Researcher: The target is a phage baseplate plug family protein from Parasutterella, possibly a single domain of it: MKTYEIPLNSFAEEFNVEIQGVNYLLRTKWNEPLQEWTLDIGRSENDWLIRNLALVAGENLLQQYEHLKLGFGLIVVTDGDEKADPTETNLGTDSHLIVVTND

The starting binder is a nanobody, numbered sequentially rather than by an antibody scheme: EVQLVESGGGLVQAGGSLRLSCAASGSISSFDAVGWYRQAPGKQRVVVASIIGESMLMYSNSVKGRFTISRDNAKNTVYLQMNSLKPEDTAVYYCWLKKRRLPPYWGQGTQVTVSS

Computed backbone of the complex, before any changes:
């Protein structure tokens, strides 16, 4: 099992990342009504696989998406308190998005 | 402690190219991620490109296809090849190294200015 941190910021952004040889388009945004960061995962701007995935600390965020066969997991870990969810201002500084692979 | 020194910035016309280098005073192969961030005047510092682990590549959507990140572990140097430059690429570019559970190391920055 290997882990990798995707460097994020405390503002909405969109970027490409290659995971296990496959390119993904990721988009983060702050959901003001729910007070949470969300992540969209797609293969392109015209092919979004998952929308509005809440970035919360704890278990694999992709647990209910095994049918998509992405081959990796995602977890959020917060410095100092691994159970704390990201805040509006600490995503990418104290709260980290971690890719988990089996290789 | 690792010190980072960027070079290769400067003034270039739109459509041109630059290659940035970041020399590290220590081994970069021991870090979990290496990369480049940039900060335009009055804006937040944002990721440009990163190599995560041995080979996982990350690019901001605005530079993908135009910029290429690479590294030379033997020379402890990280590179950013910037092609097809646009005025919106104007920023201070920072080299960045991250080891899990530790604060990141930042370089001093190198100015890139793209004229129309």
């Amino acid at each position: 099992m290997k882990t990798y941190e995707i460097p994020l910021n405390s503002f909405a952004e969109e970027f490409n990342v290659e995971i296990q040889g496959v390119n993904y388009l990721l988009r983060t945004k702050w959901n003001e009504p729910l007070q949470e960061w969300t992540l969209d995962i797609g293969r392109s701007e015209n092919d979004w696989l998952i929308r509005n995935l809440a970035l919360v600390a704890g278990e694999n965020l992709l647990q209910q998406y095994e049918h998509l066969k992405l081959g990796f997991g995602l977890i959020v870990v917060t410095d100092g308190d691994e159970k704390a969810d990201p805040t509006e201002t600490n995503l990418g500084t104290d709260s980290h998005l971690i890719v988990v692979t089996n290789d | 402690e690792v010190q980072l020194v960027e070079s290769g910035g400067g003034l270039v016309q739109a459509g041109g190219s630059l290659r940035l280098s970041c020399a590290a005073s220590g081994s970069i192969s021991s870090f979990d991620a290496v990369g480049w961030y940039r900060q335009a005047p009055g804006k937040q510092r944002v990721v440009v490109a990163s190599i995560i682990g041995e080979s996982m590549l990350m690019y901001s959507n605005s530079v993908k296809g135009r910029f290429t990140i690479s590294r030379d572990n033997a020379k402890n140097t990280v590179y950013l090849q910037m092609n097809s430059l646009k005025p919106e690429d104007t920023a201070v570019y920072y080299c960045w190294l991250k080891k899990r559970r530790l604060p990141p190391y930042w370089g001093q920055g190198t100015q890139v200015t793209v004229s129309s």

Where do they meet?

Modeller: Mainly along target strand residues T3 to I6 and E14 to I19, with N23, L25, H96 and I98 and the loop residues P7, N9, F11, E45 and D79 around them. The binder's CDR2 pairs backbone to backbone with target N16 and E18, CDR3 reaches target T3 and P7, and framework residues lie against target F11. All structures and outcomes here are computed, and none has been verified by measurement.

Researcher: Call the best design so far the template. In CDR2, Y59 forms a backbone hydrogen bond with target N16. What does Y59W do?

Modeller: Computed binding goes up, and this mutant becomes the template. Tryptophan keeps the bond and also rests on target N16, E18 and N23, probably because its larger ring covers more of the strand surface. Elsewhere, binder K98 gains a salt bridge to target E5, and binder R101 a backbone hydrogen bond to it.

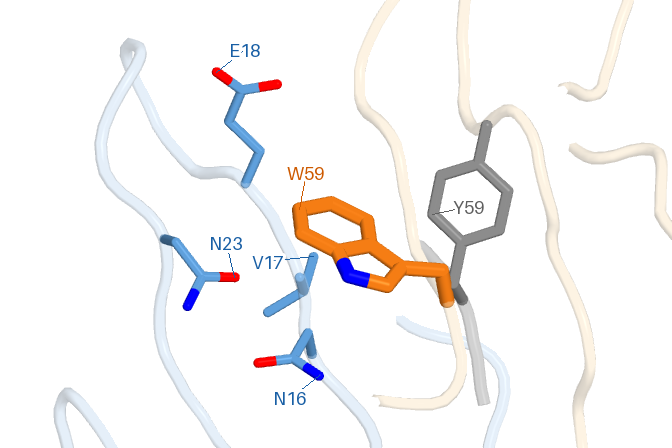
Y59W beside target N16, V17, E18 and N23, with the old side chain gray, the new one orange and target residues blue. Throughout, dashed lines are the polar contacts of just the one model drawn; the text counts only contacts that most of the models share.

Researcher: Besides that bond, R101 in CDR3 touches target V77 and H96 and forms a salt bridge with D79. What about R101L?

Modeller: Predicted binding is essentially unchanged, so the template stays. Leucine retains the backbone bond and the contact with target H96, which suggests that the salt bridge is dispensable.

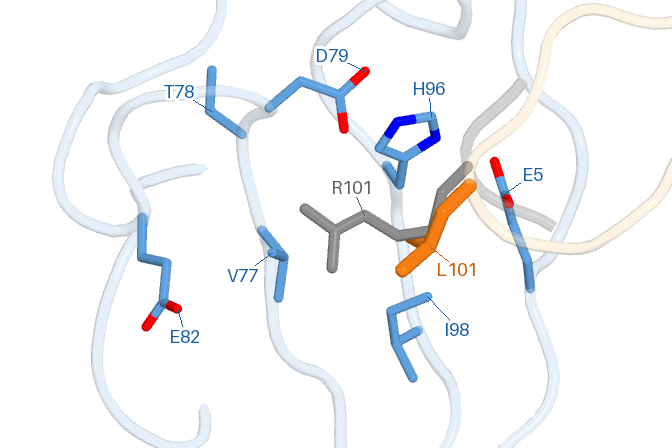
R101L with target E5, V77, D79 and H96.

Researcher: Take M56V/L57K/K98R. Binder M56 lies against target Y4, V17, E18 and I19, L57 pairs with the E18 backbone, and K98 bridges to E5.

Modeller: This is a poorer predicted binder. K57 keeps the pairing, and R98 keeps the bridge while adding contacts with target P7 and G92, but V56 reaches only target Y4. The shorter valine is a plausible cause, though the three mutations cannot be separated.

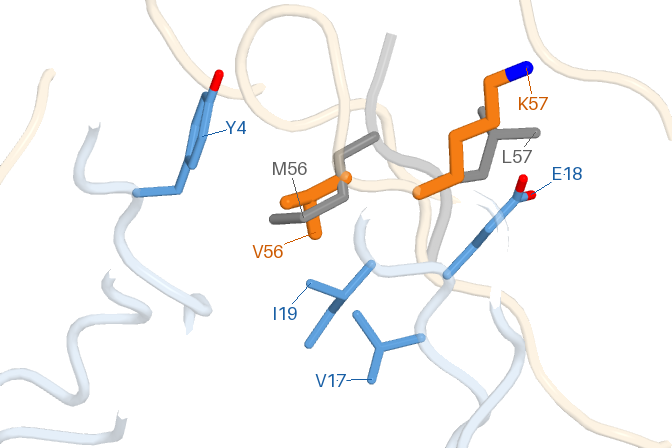
M56V and L57K with target Y4, V17, E18 and I19.

Researcher: What does K98A do, at the lysine paired with target E5?

Modeller: The modelled interface deteriorates. Alanine makes no lasting contact, and binder D32 now sits close to target E5. Removing the positive charge probably costs an attraction and leaves two acids facing each other.

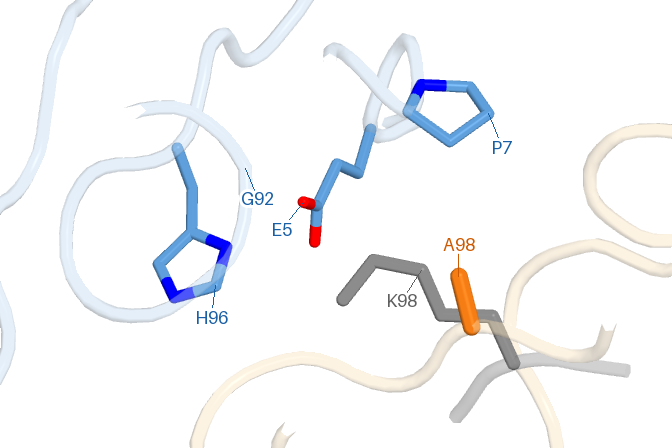
K98A with target E5, P7, G92 and H96.

Researcher: Binder L57 meets target E18 through its backbone. How does L57F fare?

Modeller: Computed binding holds about level, and the template is retained. Phenylalanine makes the same hydrogen bond with no added contact, so the main chain seems to do the work here.

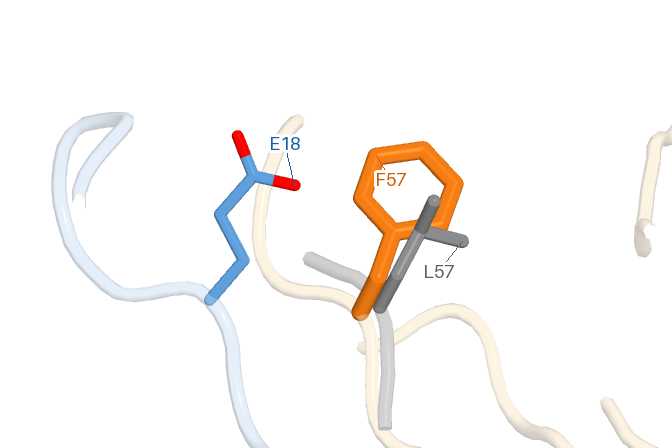
L57F beside target E18.

Researcher: And M56Y, at the methionine spanning target Y4 and V17 to I19?

Modeller: Predicted binding is reduced. Tyrosine touches only target Y4, and the bridge from binder K98 to target E5 disappears. A rigid ring probably cannot follow the surface between the strands as flexible methionine does.

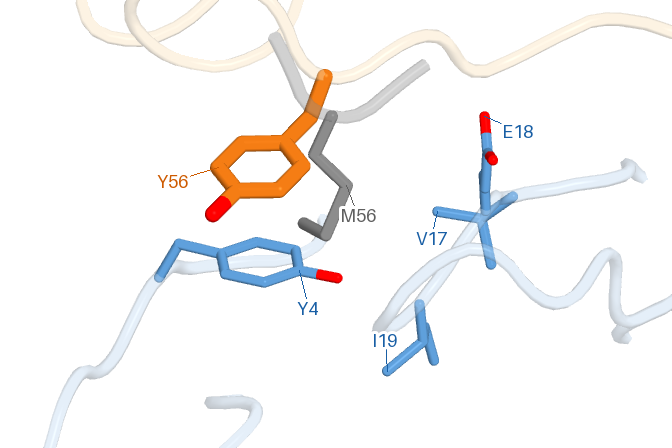
M56Y with target Y4, V17, E18 and I19.

Researcher: What about R101N, replacing the arginine that contacts target E5, V77, D79 and H96?

Modeller: It is predicted to destabilize the complex. Asparagine only grazes target D79 and H96, and the backbone bond to E5 goes. Binder K98 and R100 also lose their links to target E5 and T3. Since leucine was tolerated, nonpolar bulk against target H96 may be what holds CDR3 in place.

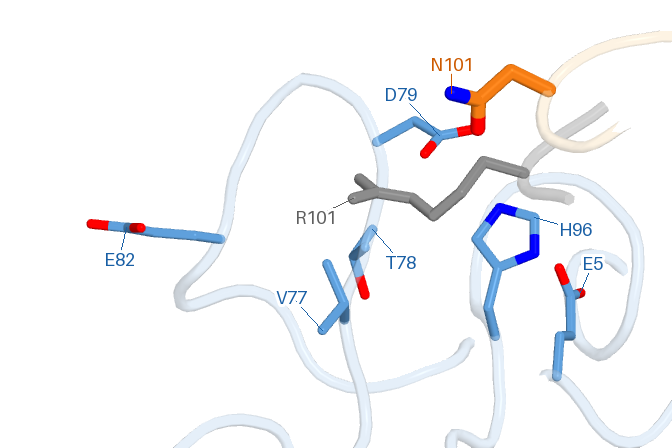
R101N with target E5, V77, D79 and H96.

Researcher: How does M56F do, in that position over target Y4, V17, E18 and I19?

Modeller: Computed binding goes down sharply, and no reliable binding pose emerges. That is consistent with a ring fitting poorly here, but leaves unexplained why phenylalanine fares so much worse than tyrosine.

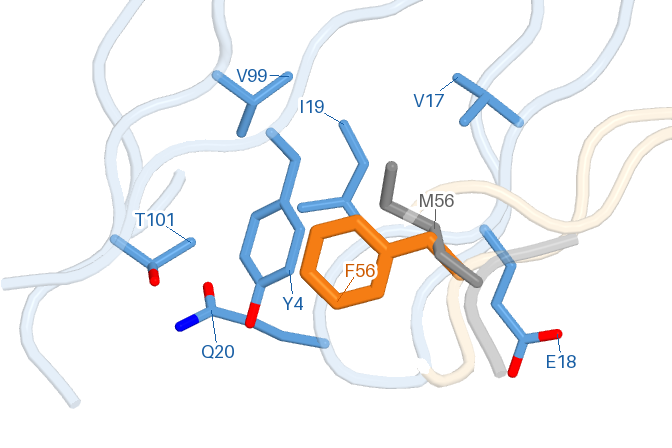
M56F with target Y4, V17, E18 and I19.

Researcher: Binder M58 sits against target P7 and F15. What happens with M58Y?

Modeller: It is a far poorer predicted binder, whose position on the target is too uncertain to read contacts from. My inference is that this nonpolar spot lacks room for a stiff ring with a hydroxyl.

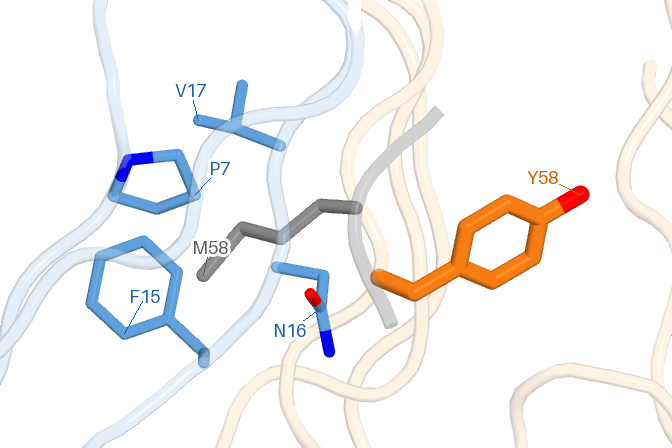
M58Y with target P7, F15, N16 and V17.

Researcher: In CDR2, I52 leans on target Y4. What about I52H?

Modeller: The modelled interface deteriorates. Histidine touches target P7 instead, and binder M56 loses target I19. A flat, polar ring may be a poor substitute for isoleucine's branched shape.

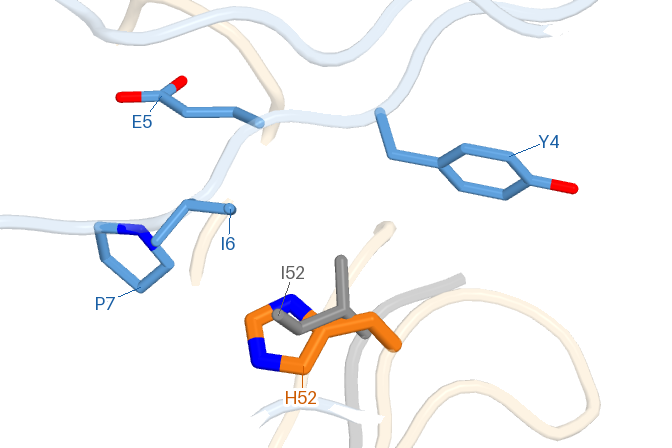
I52H with target Y4, E5, I6 and P7.

Researcher: L102 in CDR3 has no persistent contact with the target. What does L102D do?

Modeller: Predicted binding stays about the same, as does the template. Aspartate makes no lasting contact either, so the position probably lies outside the interface.

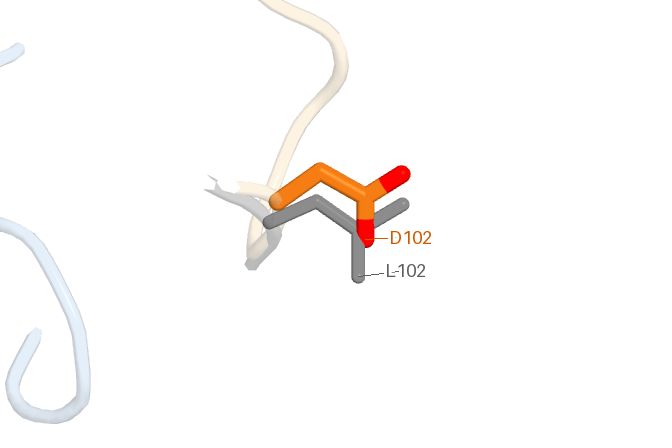
L102D, with no target residue near enough to draw.

Researcher: And K98G, at the salt bridge to target E5?

Modeller: Computed binding goes down. Glycine offers no contact, and binder D32 approaches target E5, as it did with alanine. Binder R101 also loses its backbone bond to E5, so added loop flexibility may compound the missing charge.

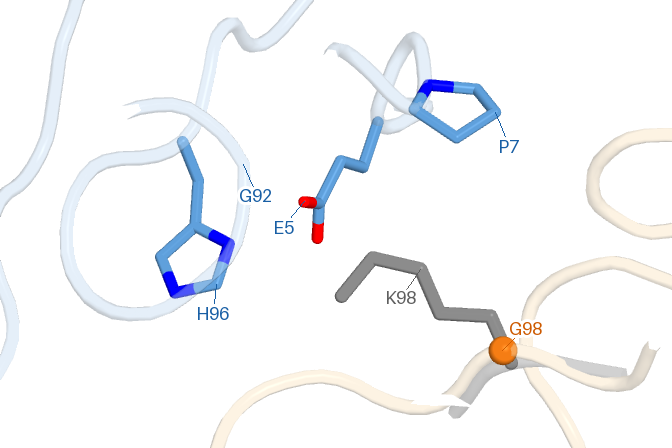
K98G with target E5, P7, G92 and H96.

Researcher: Consider D32N/R100M/R101L. D32 in CDR1 has no stable contact, R100 hydrogen-bonds to target T3, and R101 touches target E5, V77, D79 and H96.

Modeller: The modelled interface improves, and all three mutations enter the template. N32 lies against target E5 and hydrogen-bonds to its backbone. M100 trades polar bonds for packing on target T3, Y4 and I98, while L101 keeps E5 and H96. Removing an acid near E5 and adding nonpolar contact could both help. R101L alone was neutral, which points toward the other two without distinguishing them.

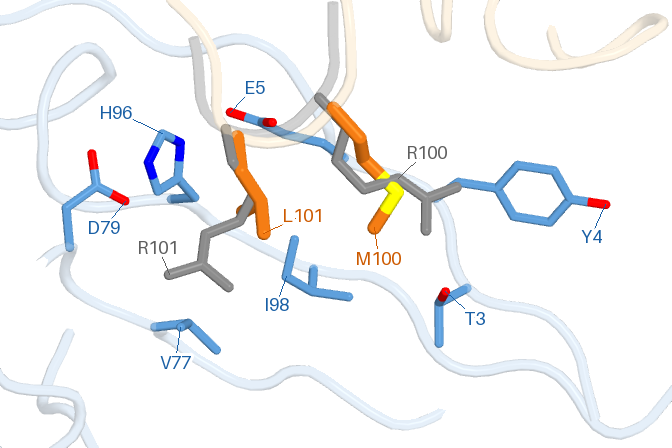
R100M and R101L with target T3, Y4, E5, H96 and I98.

Researcher: W96 in CDR3 rests on target P7. What about W96V?

Modeller: It is predicted to stabilize the complex and is carried forward. Valine itself makes no lasting contact, but binder K98 now meets target P7, and binder M58 shifts from P7 to I6. Removing the bulky ring may let its neighbours settle more comfortably.

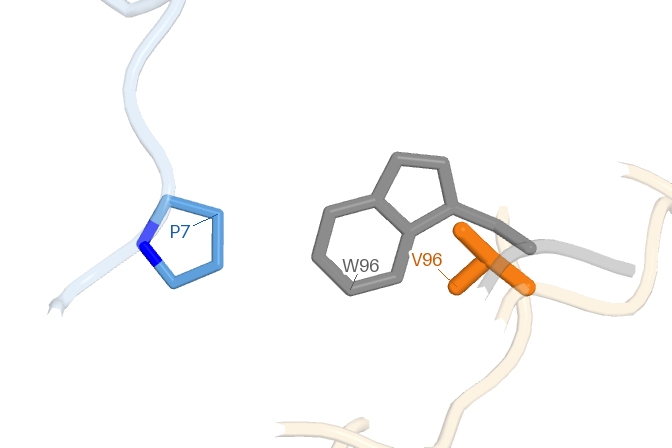
W96V beside target P7.

Researcher: Binder I52 now touches target Y4 and I6. How does I52P fare?

Modeller: Predicted binding is greatly reduced. Proline only brushes target Y4 and E5, and binder N32 loses its hold on E5. New contacts appear with target K2 and Q20, suggesting that proline's constrained backbone rearranges CDR2.

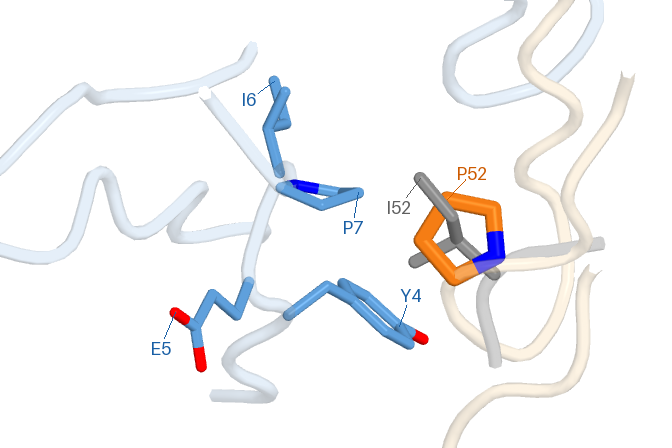
I52P with target Y4, E5, I6 and P7.

Researcher: And K98P, where the lysine contacts both target E5 and P7?

Modeller: The modelled interface deteriorates severely. Proline still touches target P7 but cannot form the salt bridge, a loss it shares with alanine and glycine. It may also strain the CDR3 backbone.

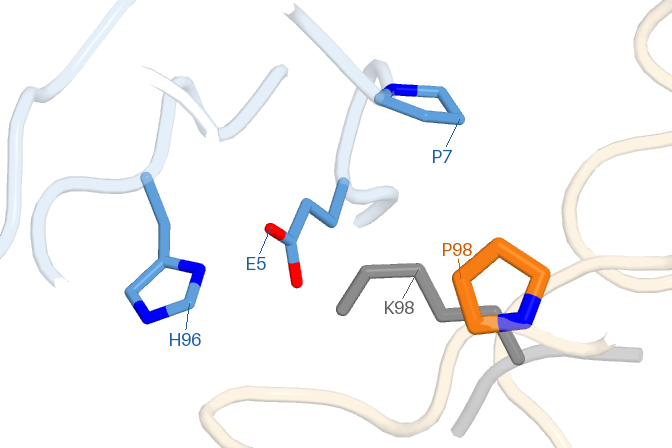
K98P with target E5, P7 and H96.

Researcher: Take G53I/L57I/W59R in CDR2. G53 skims target Y4, L57 pairs with target E18, and W59 bonds to target N16 while covering N16, E18 and N23.

Modeller: Computed binding goes down steeply. I53 reaches target Y4 and both backbone bonds survive, but R59 lacks tryptophan's packing, and binder I52 and M56 lose target I6 and I19. The missing ring or crowding at position 53 could be responsible, though no mutation is isolated.

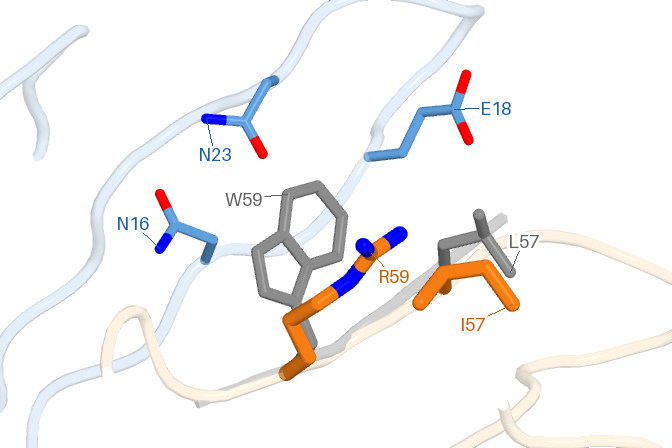
L57I and W59R with target N16, E18 and N23.

Researcher: What about N32A/I52L/L101I? N32 bonds to target E5, I52 touches target Y4 and I6, and L101 contacts target E5 and H96.

Modeller: That mutant is a much poorer predicted binder. A32 lets go of target E5, L52 moves from Y4 toward P7, and I101 keeps leucine's contacts. The first two changes look likelier causes, but their shares are unknown.

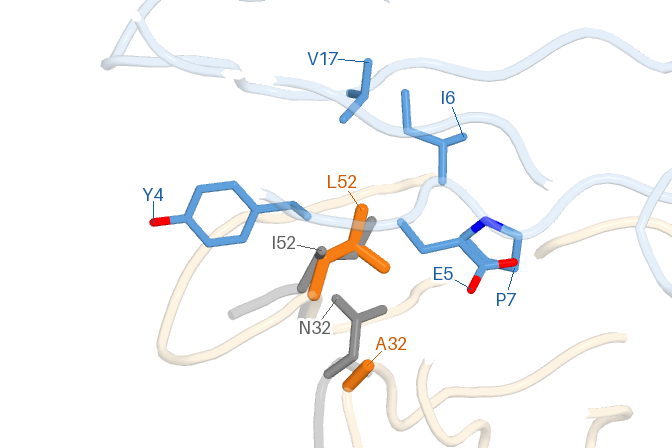
N32A and I52L with target Y4, E5, I6 and P7.

Researcher: And I52M, at the same isoleucine against target Y4 and I6?

Modeller: It is predicted to destabilize the complex greatly. Methionine keeps both contacts and adds target P7, yet binder N32 loses its hydrogen bond and packing with target E5. The longer chain may disturb that neighbour, so being nonpolar seems insufficient here.

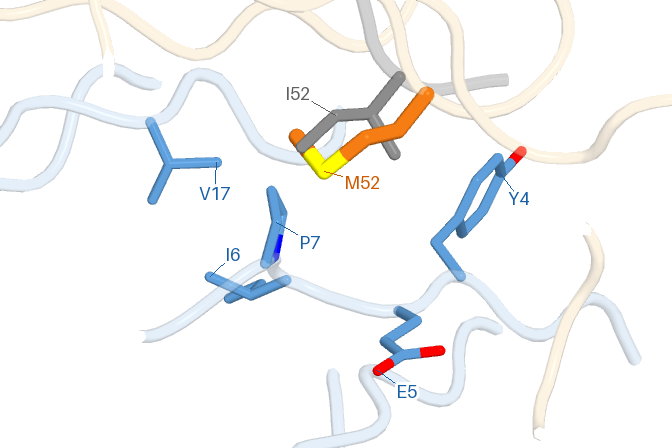
I52M with target Y4, E5, I6 and P7.

Researcher: Which design comes out best overall?

Modeller: D32N/Y59W/W96V/R100M/R101L, a far better predicted binder than the start, with a confidently modelled interface: EVQLVESGGGLVQAGGSLRLSCAASGSISSFNAVGWYRQAPGKQRVVVASIIGESMLMWSNSVKGRFTISRDNAKNTVYLQMNSLKPEDTAVYYCVLKKMLLPPYWGQGTQVTVSS

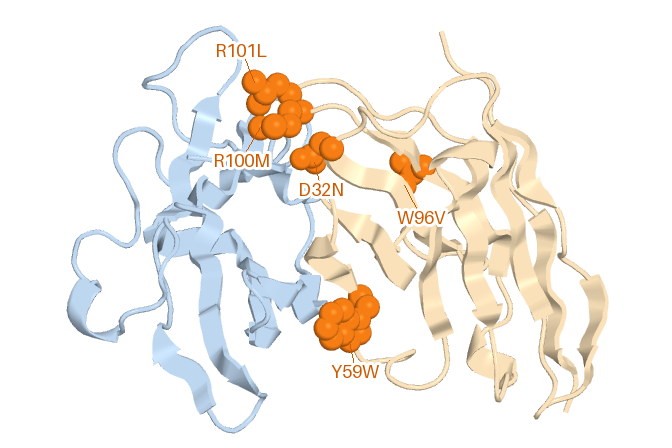
The final complex, with the target pale blue, the binder pale orange and side chains that differ from the start as orange spheres.

Researcher: What does this target want from a binder?

Modeller: The predictions favor holding two stretches of strand at once. Along target N16 to E18, they favor backbone pairing through binder positions 57 and 59, with tryptophan's broad ring at 59. Between the stretches, they favor isoleucine at 52 and flexible methionines at 56 and 58, against target Y4, I6, F15 and I19.

Around target E5, they favor a positive charge at binder 98, neutral asparagine at 32, and a side chain at 101 that packs on target H96 while its backbone bonds to E5. The favored design also has methionine at 100 over target T3 and I98, valine rather than tryptophan at 96, and framework Q44 and V46 on target F11. Positions 57 and 102 appear tolerant.

They disfavor aromatic rings at 56 and 58, every replacement tried at 52, asparagine at 101, and losing the charge at 98, especially to proline.